Student: An arginine in one of the target's loops stands out at this site, a charged residue close to a strand surface of leucines, methionine and valine. The target is an addiction module toxin of the RelE/StbE family, and the binder is a nanobody.

Target sequence: MRRLIWAKAFRRALKRIVKQRPDILPKVEKALRLLAEDPFHPELHSHKLKGQLERMWACSIDYDNRILFMFLKNPDSGADDVLLVSMGTHQEVY

Starting nanobody: QVQLQESGGGLVQAGGSLRLSCAASGSISSGSGMGWYRQAPGKQREFVAISLPGRTVNAGSVKGRFTISRDNAKNTVYLQMNSLEPEDTAVYYCNVLTRDDDYWGQGTQVTVSA

In silico complex, binder last:
């Protein structure tokens, strides 16, 4: 299991989005569980971003919404940590 | 290869401030991430903040008290720590993420007394 690290911007974005769409919360919870278990699980549709964001990844929460994340080295374990950077619609995160 | 040198740690009373610096030697592109972790005794190393192209990312745990900044001309990242609390006591490690590799500094001790 990978440790998930919650950035301030991600916490704020999650609070905002859940307030507007409470039905998204179970989908976010599922995406977070999958990220901790296997960031490359097919349902996540994880992909690496290009250009100046080469260490950055995105995965799907649902059709419209994404989580932006990074892998961070964890010297205390054999698996990298997952830094949850931001979330939102395609336009909001890209 | 990249070598990292942290400075600015020390002993400070609660409510005080410190500014950490980390200078990187070697070739580092502006596309690299430069950031900070900390490790308190008996705990796992904890992410604090990272400076990336076009954005900074802060852990929620520091509650907006810390500000990361970067001087690309000097290959140096800074962590301004305000309103320090005893729970901020830790060794603070500089971290650089290049395209291919991760680099760590030796750490600088920050001790916050009550």
């Amino acid at each position: 299991m990978r440790r998930l690290i919650w950035a301030k911007a991600f916490r704020r974005a999650l609070k905002r989005i859940v307030k507007q769409r409470p039905d998204i919360l179970p989908k976010v919870e599922k995406a977070l569980r999958l990220l901790a278990e296997d960031p490359f699980h097919p349902e996540l549709h994880s992909h690496k971003l290009k250009g100046q964001l080469e260490r950055m990844w995105a995965c799907s929460i649902d059709y419209d919404n994404r989580i932006l994340f990074m892998f961070l080295k964890n010297p205390d374990s054999g698996a990298d940590d997952v830094l949850l950077v931001s979330m939102g619609t395609h336009q909001e995160v890209y | 290869q990249v070598q990292l040198q942290e400075s600015g740690g020390g002993l400070v009373q609660a409510g005080g401030s410190l500014r950490l610096s980390c200078a990187a030697s070697g070739s580092i592109s502006s596309g690299s991430g430069m950031g900070w972790y900390r490790q308190a005794p008996g705990k796992q190393r904890e992410f604090v903040a990272i400076s990336l192209p076009g954005r900074t990312v802060n852990a929620g745990s520091v509650k907006g008290r810390f500000t990361i900044s970067r001087d690309n001309a000097k290959n140096t990242v800074y962590l301004q720590m305000n309103s320090l609390e005893p729970e901020d006591t830790a060794v603070y490690y500089c971290n650089v993420l290049t395209r291919d590799d991760d680099y760590w500094g030796q750490g600088t001790q920050v001790t916050v007394s009550a």

How do they meet?

Tutor: Every structure and verdict on binding here comes from computation, not measurement. Numbering is sequential along each chain, with no antibody scheme. That arginine is target R55, contacted by the binder's CDR3; the binder has its own R55 in CDR2. Binder F47, L52 and V57 cover the hydrophobic strands, while the backbones of binder N58 and G60 pair with target K8 and W6.

Student: The first round is G31R/N58E. Binder G31 grazes target Q52, and N58 makes that backbone bond. What happens?

Tutor: The design is predicted to bind better and becomes the template. Binder R31 still only grazes Q52, and E58 keeps the bond, so the contacts leave the gain unexplained.

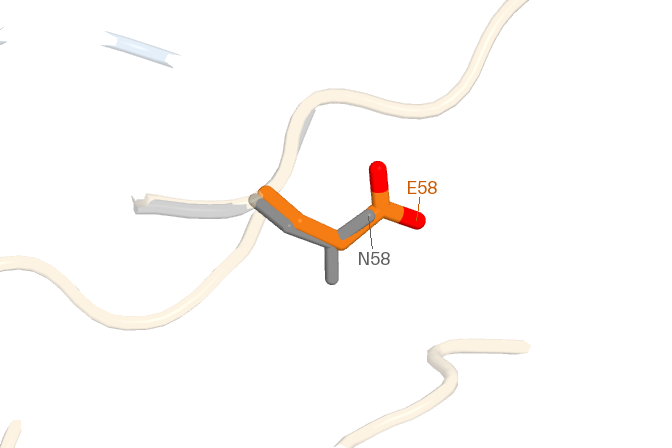
N58E, with no target residue near enough to draw; close-ups show old side chains gray, new ones orange and target residues blue. Throughout, dashed lines are the polar contacts of just the one model drawn; the description keeps to bonds found in a majority of the models.

Student: What about R55K/E58Y/D100S? Binder R55 hydrogen-bonds to target V93's backbone, E58 pairs with target K8, and D100 brushes target R55.

Tutor: Predicted binding is worse, so the template stays. Binder Y58 and S100 keep the old contacts, but K55 loses the hydrogen bond, perhaps through lysine's shorter reach. Binder L97 also comes off target R55.

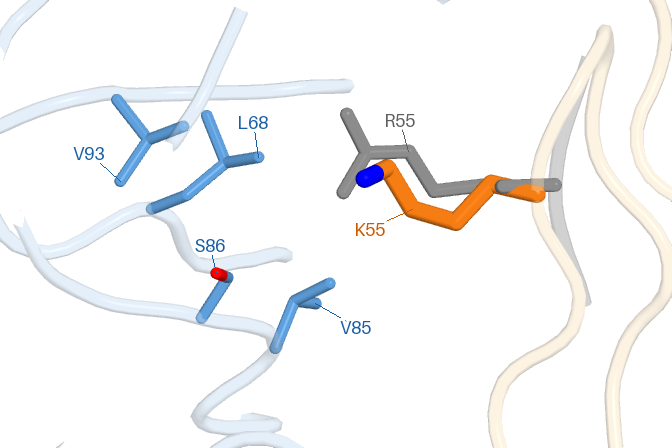
R55K beside target L68, V85, S86 and V93.

Student: In G54Y/L97E/D101I, binder G54 has no steady partner, L97 lies against target R55, and D101 hardly reaches it.

Tutor: This one is predicted to bind better, and all three changes carry forward. Binder Y54 rests on target Q52, and E97 forms a salt bridge with target R55, replacing one from D102. I101 has no steady contact, while binder R55 now leans on target M56. The charge pairing and added packing may both help.

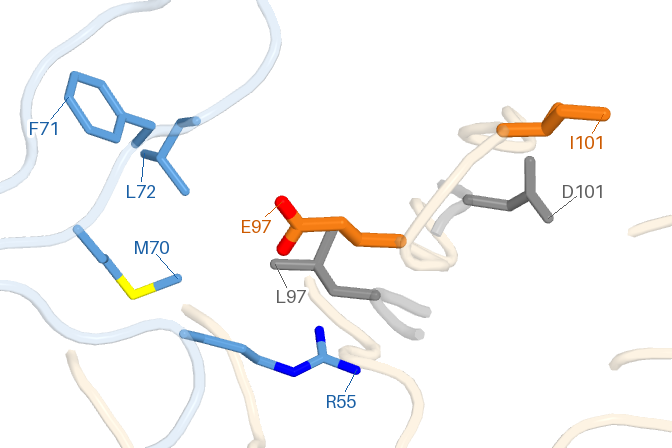
L97E and D101I with target R55, M70, F71 and L72.

Student: And L52F/R55H? Binder L52 sits on target M70, and binder R55 on target M56.

Tutor: It is predicted to bind far worse. Both contacts survive, and binder F52 adds target R55, so lost contacts are not the explanation. The rings may fit less well than flexible chains.

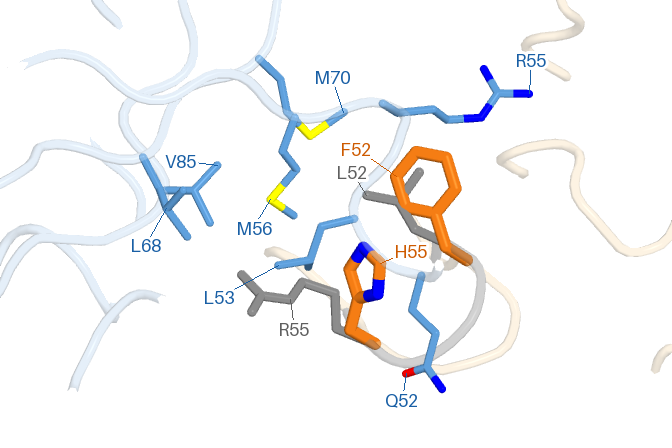
R55H and L52F among target Q52, L53, R55, M56 and M70.

Student: L52Y/D102T changes that same leucine, along with binder D102, which lies against target K73.

Tutor: The model has it binding worse. Binder Y52 touches target R55 and M70, but T102 scarcely reaches K73. Binder E97 loses its salt bridge and binder R55 leaves target M56, possibly because the ring displaces its neighbours.

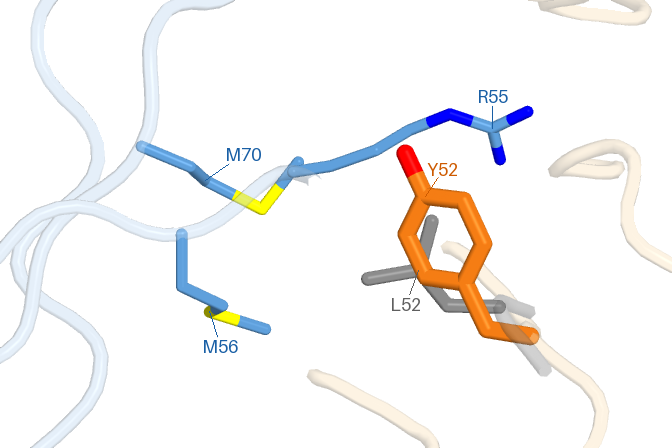
L52Y with target R55, M56 and M70.

Student: How does G33N/Y54V/R55W fare? Binder G33 skims target R55, Y54 rests on target Q52, and binder R55 on target M56.

Tutor: Far worse, by prediction. Binder N33 presses on target R55, V54 keeps Q52, and W55 covers target L53 and M56. Yet E97's salt bridge disappears, which may outweigh the added packing.

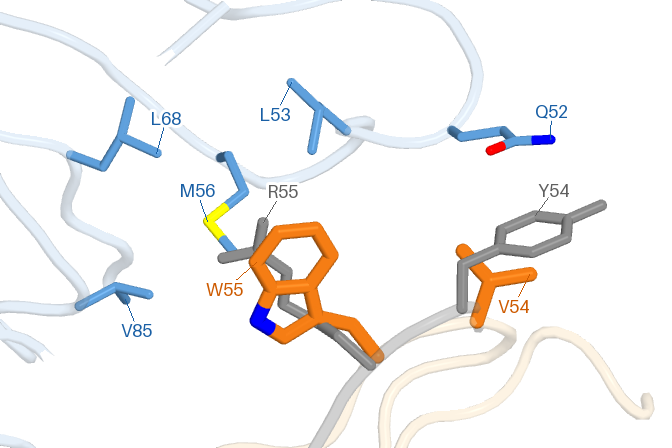
R55W and Y54V near target Q52, L53, M56, L68 and V85.

Student: Then comes Y54K/R99E, with binder Y54 on target Q52 and binder R99 salt-bridged to target E54.

Tutor: Modelled binding gets much worse. Binder E99 puts negative charge beside target E54, a likely repulsion, and K54 shifts to target L53. The packing of binder L52 and R55 goes too, as does E97's bridge.

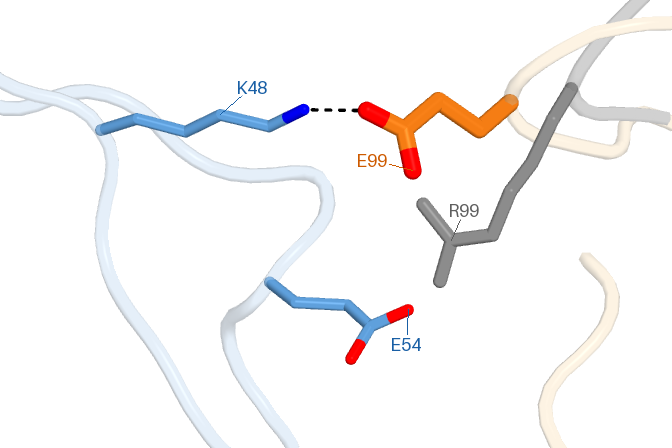
R99E with target K48 and E54.

Student: What of A59V/D102Y? Binder A59 lightly touches target W6, A7 and K8, and D102 lies against target K73.

Tutor: The pair is predicted to bind better, giving a new template. Binder V59 adds a light touch on target I5, and Y102 stays against K73. A ring can cover lysine's hydrocarbon stem, which may help, though neither change is tested alone.

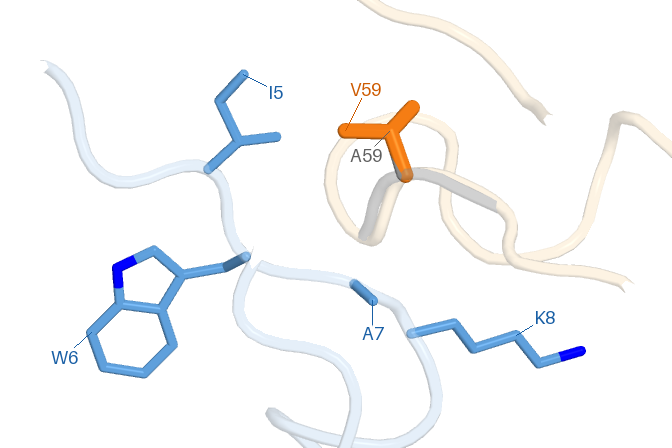
A59V alongside target I5, W6, A7 and K8.

Student: Y54R/Y102F replaces the binder tyrosines on target Q52 and K73.

Tutor: That is expected to bind worse, although both contacts remain and binder R54 adds a hydrogen bond to Q52. The contacts offer no clear reason.

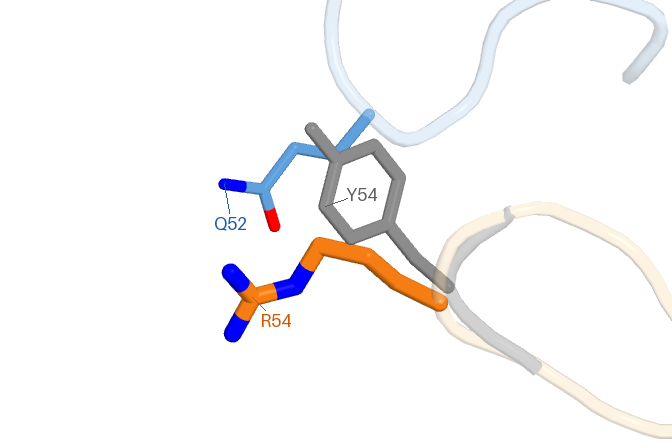
Y54R with target Q52.

Student: Take R55S/V59A/E97I. Binder R55 leans on target M56, V59 skims target I5 through K8, and E97 bridges to target R55.

Tutor: The prediction is far worse binding. Binder S55 has no steady contact, A59 loses I5, and I97 touches the target arginine without pairing its charge. Losing both packing and the bridge probably matters.

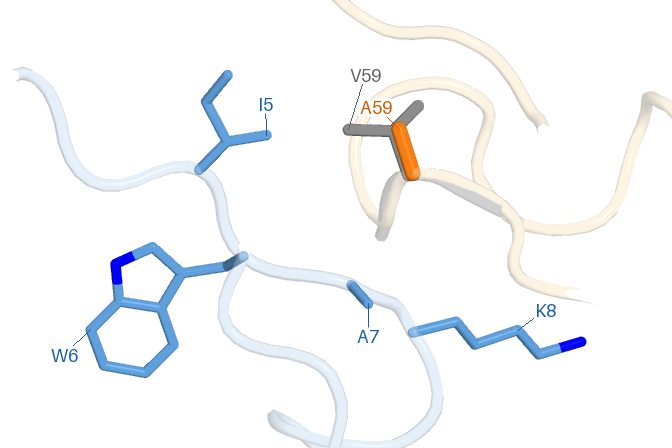
V59A alongside target I5, W6, A7 and K8.

Student: And I50Y/L52F? Binder I50 just reaches target M70, while L52 now lies on target R55 and M70.

Tutor: It is computed to bind far worse. Binder Y50 finds no steady partner. F52 spreads onto target M56 as binder R55 loses it, again suggesting that a ring at 52 crowds the site.

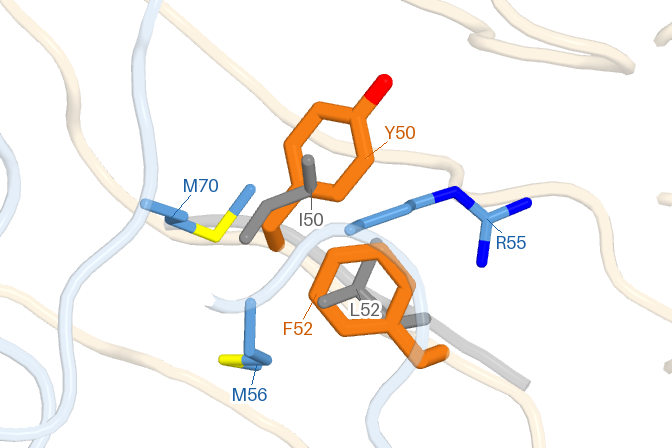
L52F and I50Y with target R55, M56 and M70.

Student: In E58G/Y102N, binder E58 pairs with target K8's backbone and Y102 covers target K73.

Tutor: Binding is predicted to be worse. Both contacts persist, but binder G60 loses its backbone bond to target W6, and L52 leaves target R55. Glycine's flexibility may loosen the paired stretch.

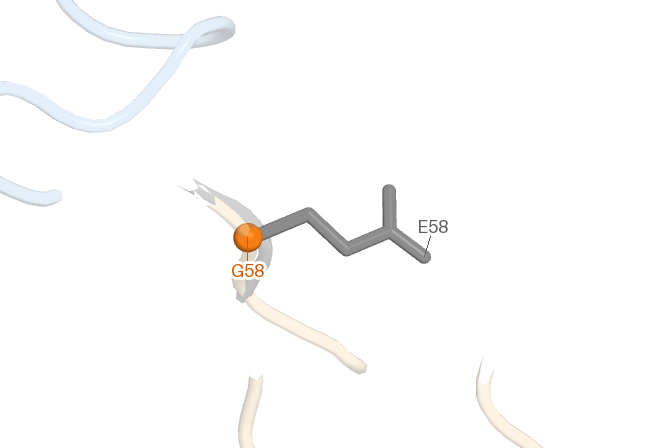
E58G, with no target residue near enough to draw.

Student: What follows from Y54Q/R55I/V59W? Those binder residues meet target Q52, M56 and, lightly, I5 through K8.

Tutor: Much worse predicted binding. Binder Q54 keeps Q52, but I55 only grazes target M56 and V85, and W59 gains no firm contact for its bulk. Isoleucine may be too short here.

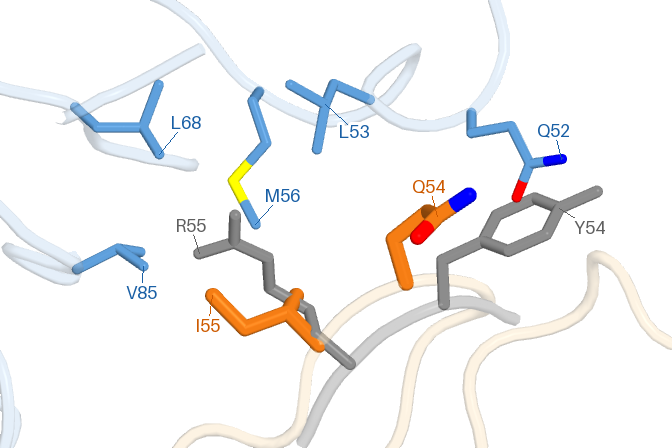
R55I and Y54Q near target Q52, L53, M56, L68 and V85.

Student: Y54F/R55S/E97D changes the binder's partners for target Q52, M56 and R55, respectively.

Tutor: It is predicted to bind worse. Binder F54 keeps the packing and D97 the salt bridge, but S55 hardly reaches M56, a plausible cost. Binder R99 bridges to target E54 but also nears the like charge of target R55.

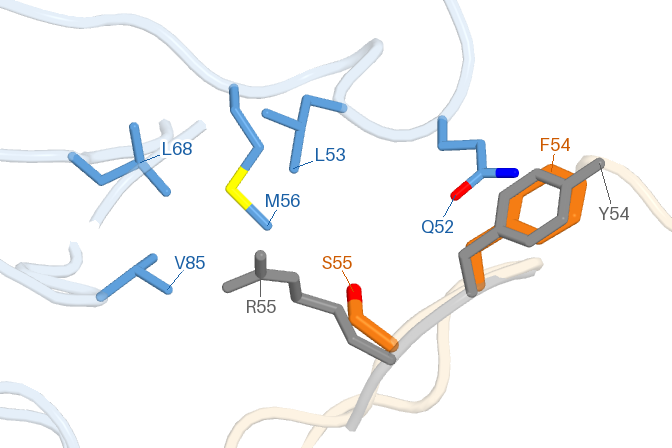
R55S and Y54F near target Q52, L53, M56, L68 and V85.

Student: How about R31I/Y54E/V59Q? In this template, binder R31 bridges to target E54 and makes a backbone hydrogen bond with target R55. Binder Y54 meets target Q52, and V59 skims target I5 through K8.

Tutor: The design comes out worse in the prediction. Binder I31 has no steady contact, E54 of the binder moves to target L53, and Q59 still only skims. The lost salt bridge is one likely cause.

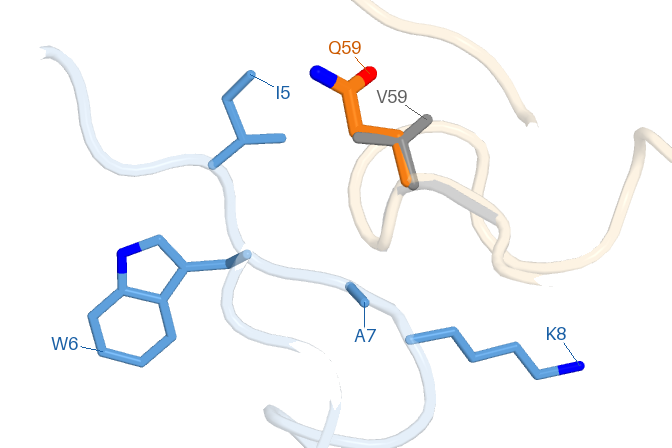
V59Q alongside target I5, W6, A7 and K8.

Student: R31D/I50N changes that arginine too, plus binder I50 at the edge of target M70.

Tutor: This is predicted to bind far worse. Binder D31 keeps the backbone bond but cannot form a salt bridge with the acidic target E54. N50 brings a polar group near target M70 and L72, which may also cost.

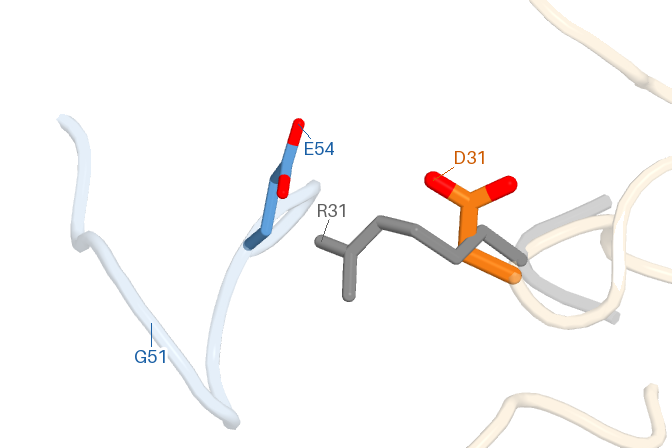
R31D with target G51 and E54.

Student: What about Y54G/Y102D, returning the binder tyrosines on target Q52 and K73 to their starting residues?

Tutor: Far worse binding is predicted. Binder G54 has no steady contact, D102 scarcely touches K73 despite its opposite charge, and binder R55 leaves target M56. New polar contacts elsewhere apparently cannot replace the packing.

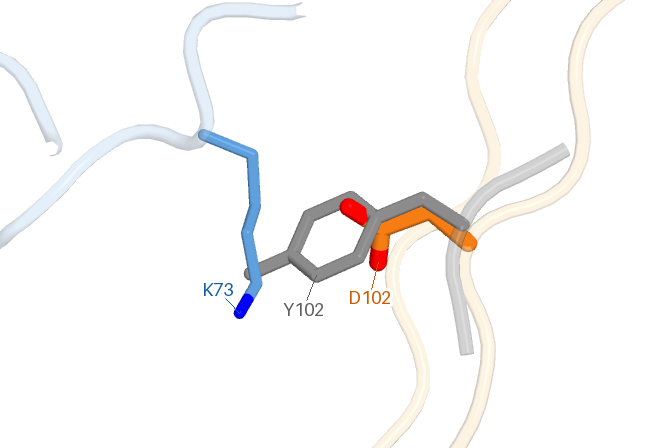
Y102D with target K73.

Student: With G33F/R55Y, binder G33 starts just short of target R55, and binder R55 against target M56.

Tutor: The model expects much worse binding. Binder F33 covers target R55 and M70, and Y55 covers target L53 and M56. However, binder R31 and L52 lose their contacts with target R55, so the added bulk may intrude.

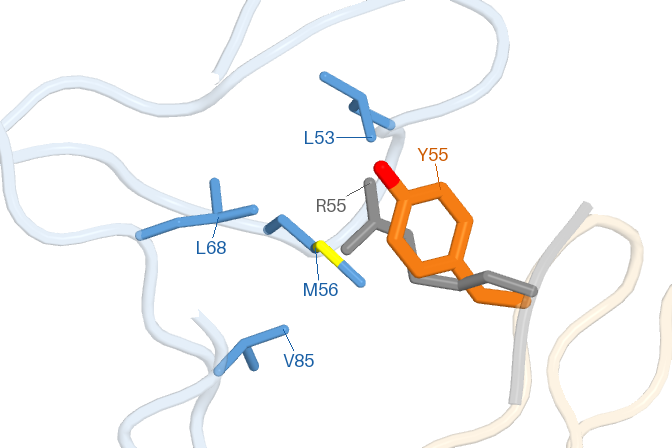
R55Y with target L53, M56, L68 and V85.

Student: And G33L/R55K/E97S? It changes the same two binder residues, plus E97, which bridges to target R55.

Tutor: It too is predicted to bind far worse. Binder K55 keeps target M56, but S97 only brushes target R55, and L33 presses on that arginine while L52 leaves it. Crowding and the missing bridge may both contribute.

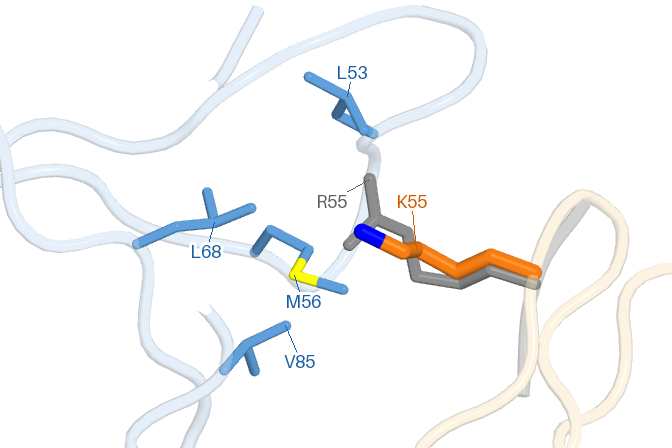
R55K with target L53, M56, L68 and V85.

Student: Which design is best overall?

Tutor: The template from round eight, carrying G31R/G54Y/N58E/A59V/L97E/D101I/D102Y. It is predicted to bind far better than the start, with a confidently modelled interface.

Final nanobody: QVQLQESGGGLVQAGGSLRLSCAASGSISSRSGMGWYRQAPGKQREFVAISLPYRTVEVGSVKGRFTISRDNAKNTVYLQMNSLEPEDTAVYYCNVETRDIYYWGQGTQVTVSA

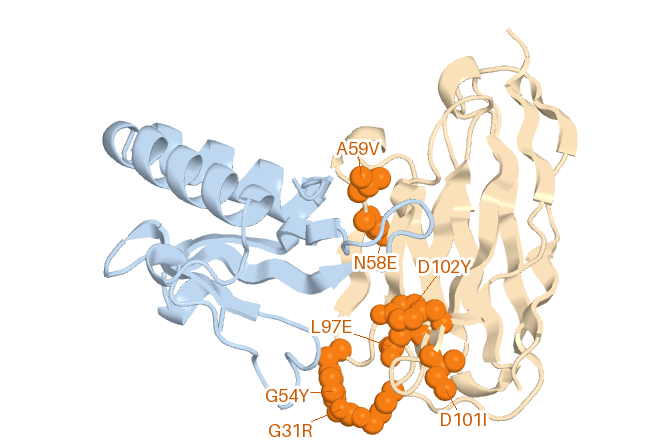
The whole final complex, with the target pale blue, the binder pale orange and side chains that differ from the start as orange spheres.

Student: So what does this target want from a binder?

Tutor: Every round combines changes, so preferences at single positions are inferences. The predictions favor complementary charges at the target's loop: binder E97 for target R55, and binder R31 for target E54. They also favor tyrosines at binder 54 and 102 against target Q52 and K73, and arginine at binder 55 against target M56.

Hydrophobic binder F47, L52 and V57 cover target I5, M70, L72, L83 and V85. The backbones of binder 58 and 60 pair with target K8 and W6, with a modest valine between them at 59. Binder Q44 and R45 hold target R3, P75 and D76, though neither they nor F47 and V57 are ever varied.

The predictions argue against rings at binder 52, anything larger than glycine at 33, glycine at 58, and acids at 31 or 99 near target E54. Extra contacts often accompany worse predicted binding, so the safer choice is a side chain that leaves the existing packing and salt bridges in place.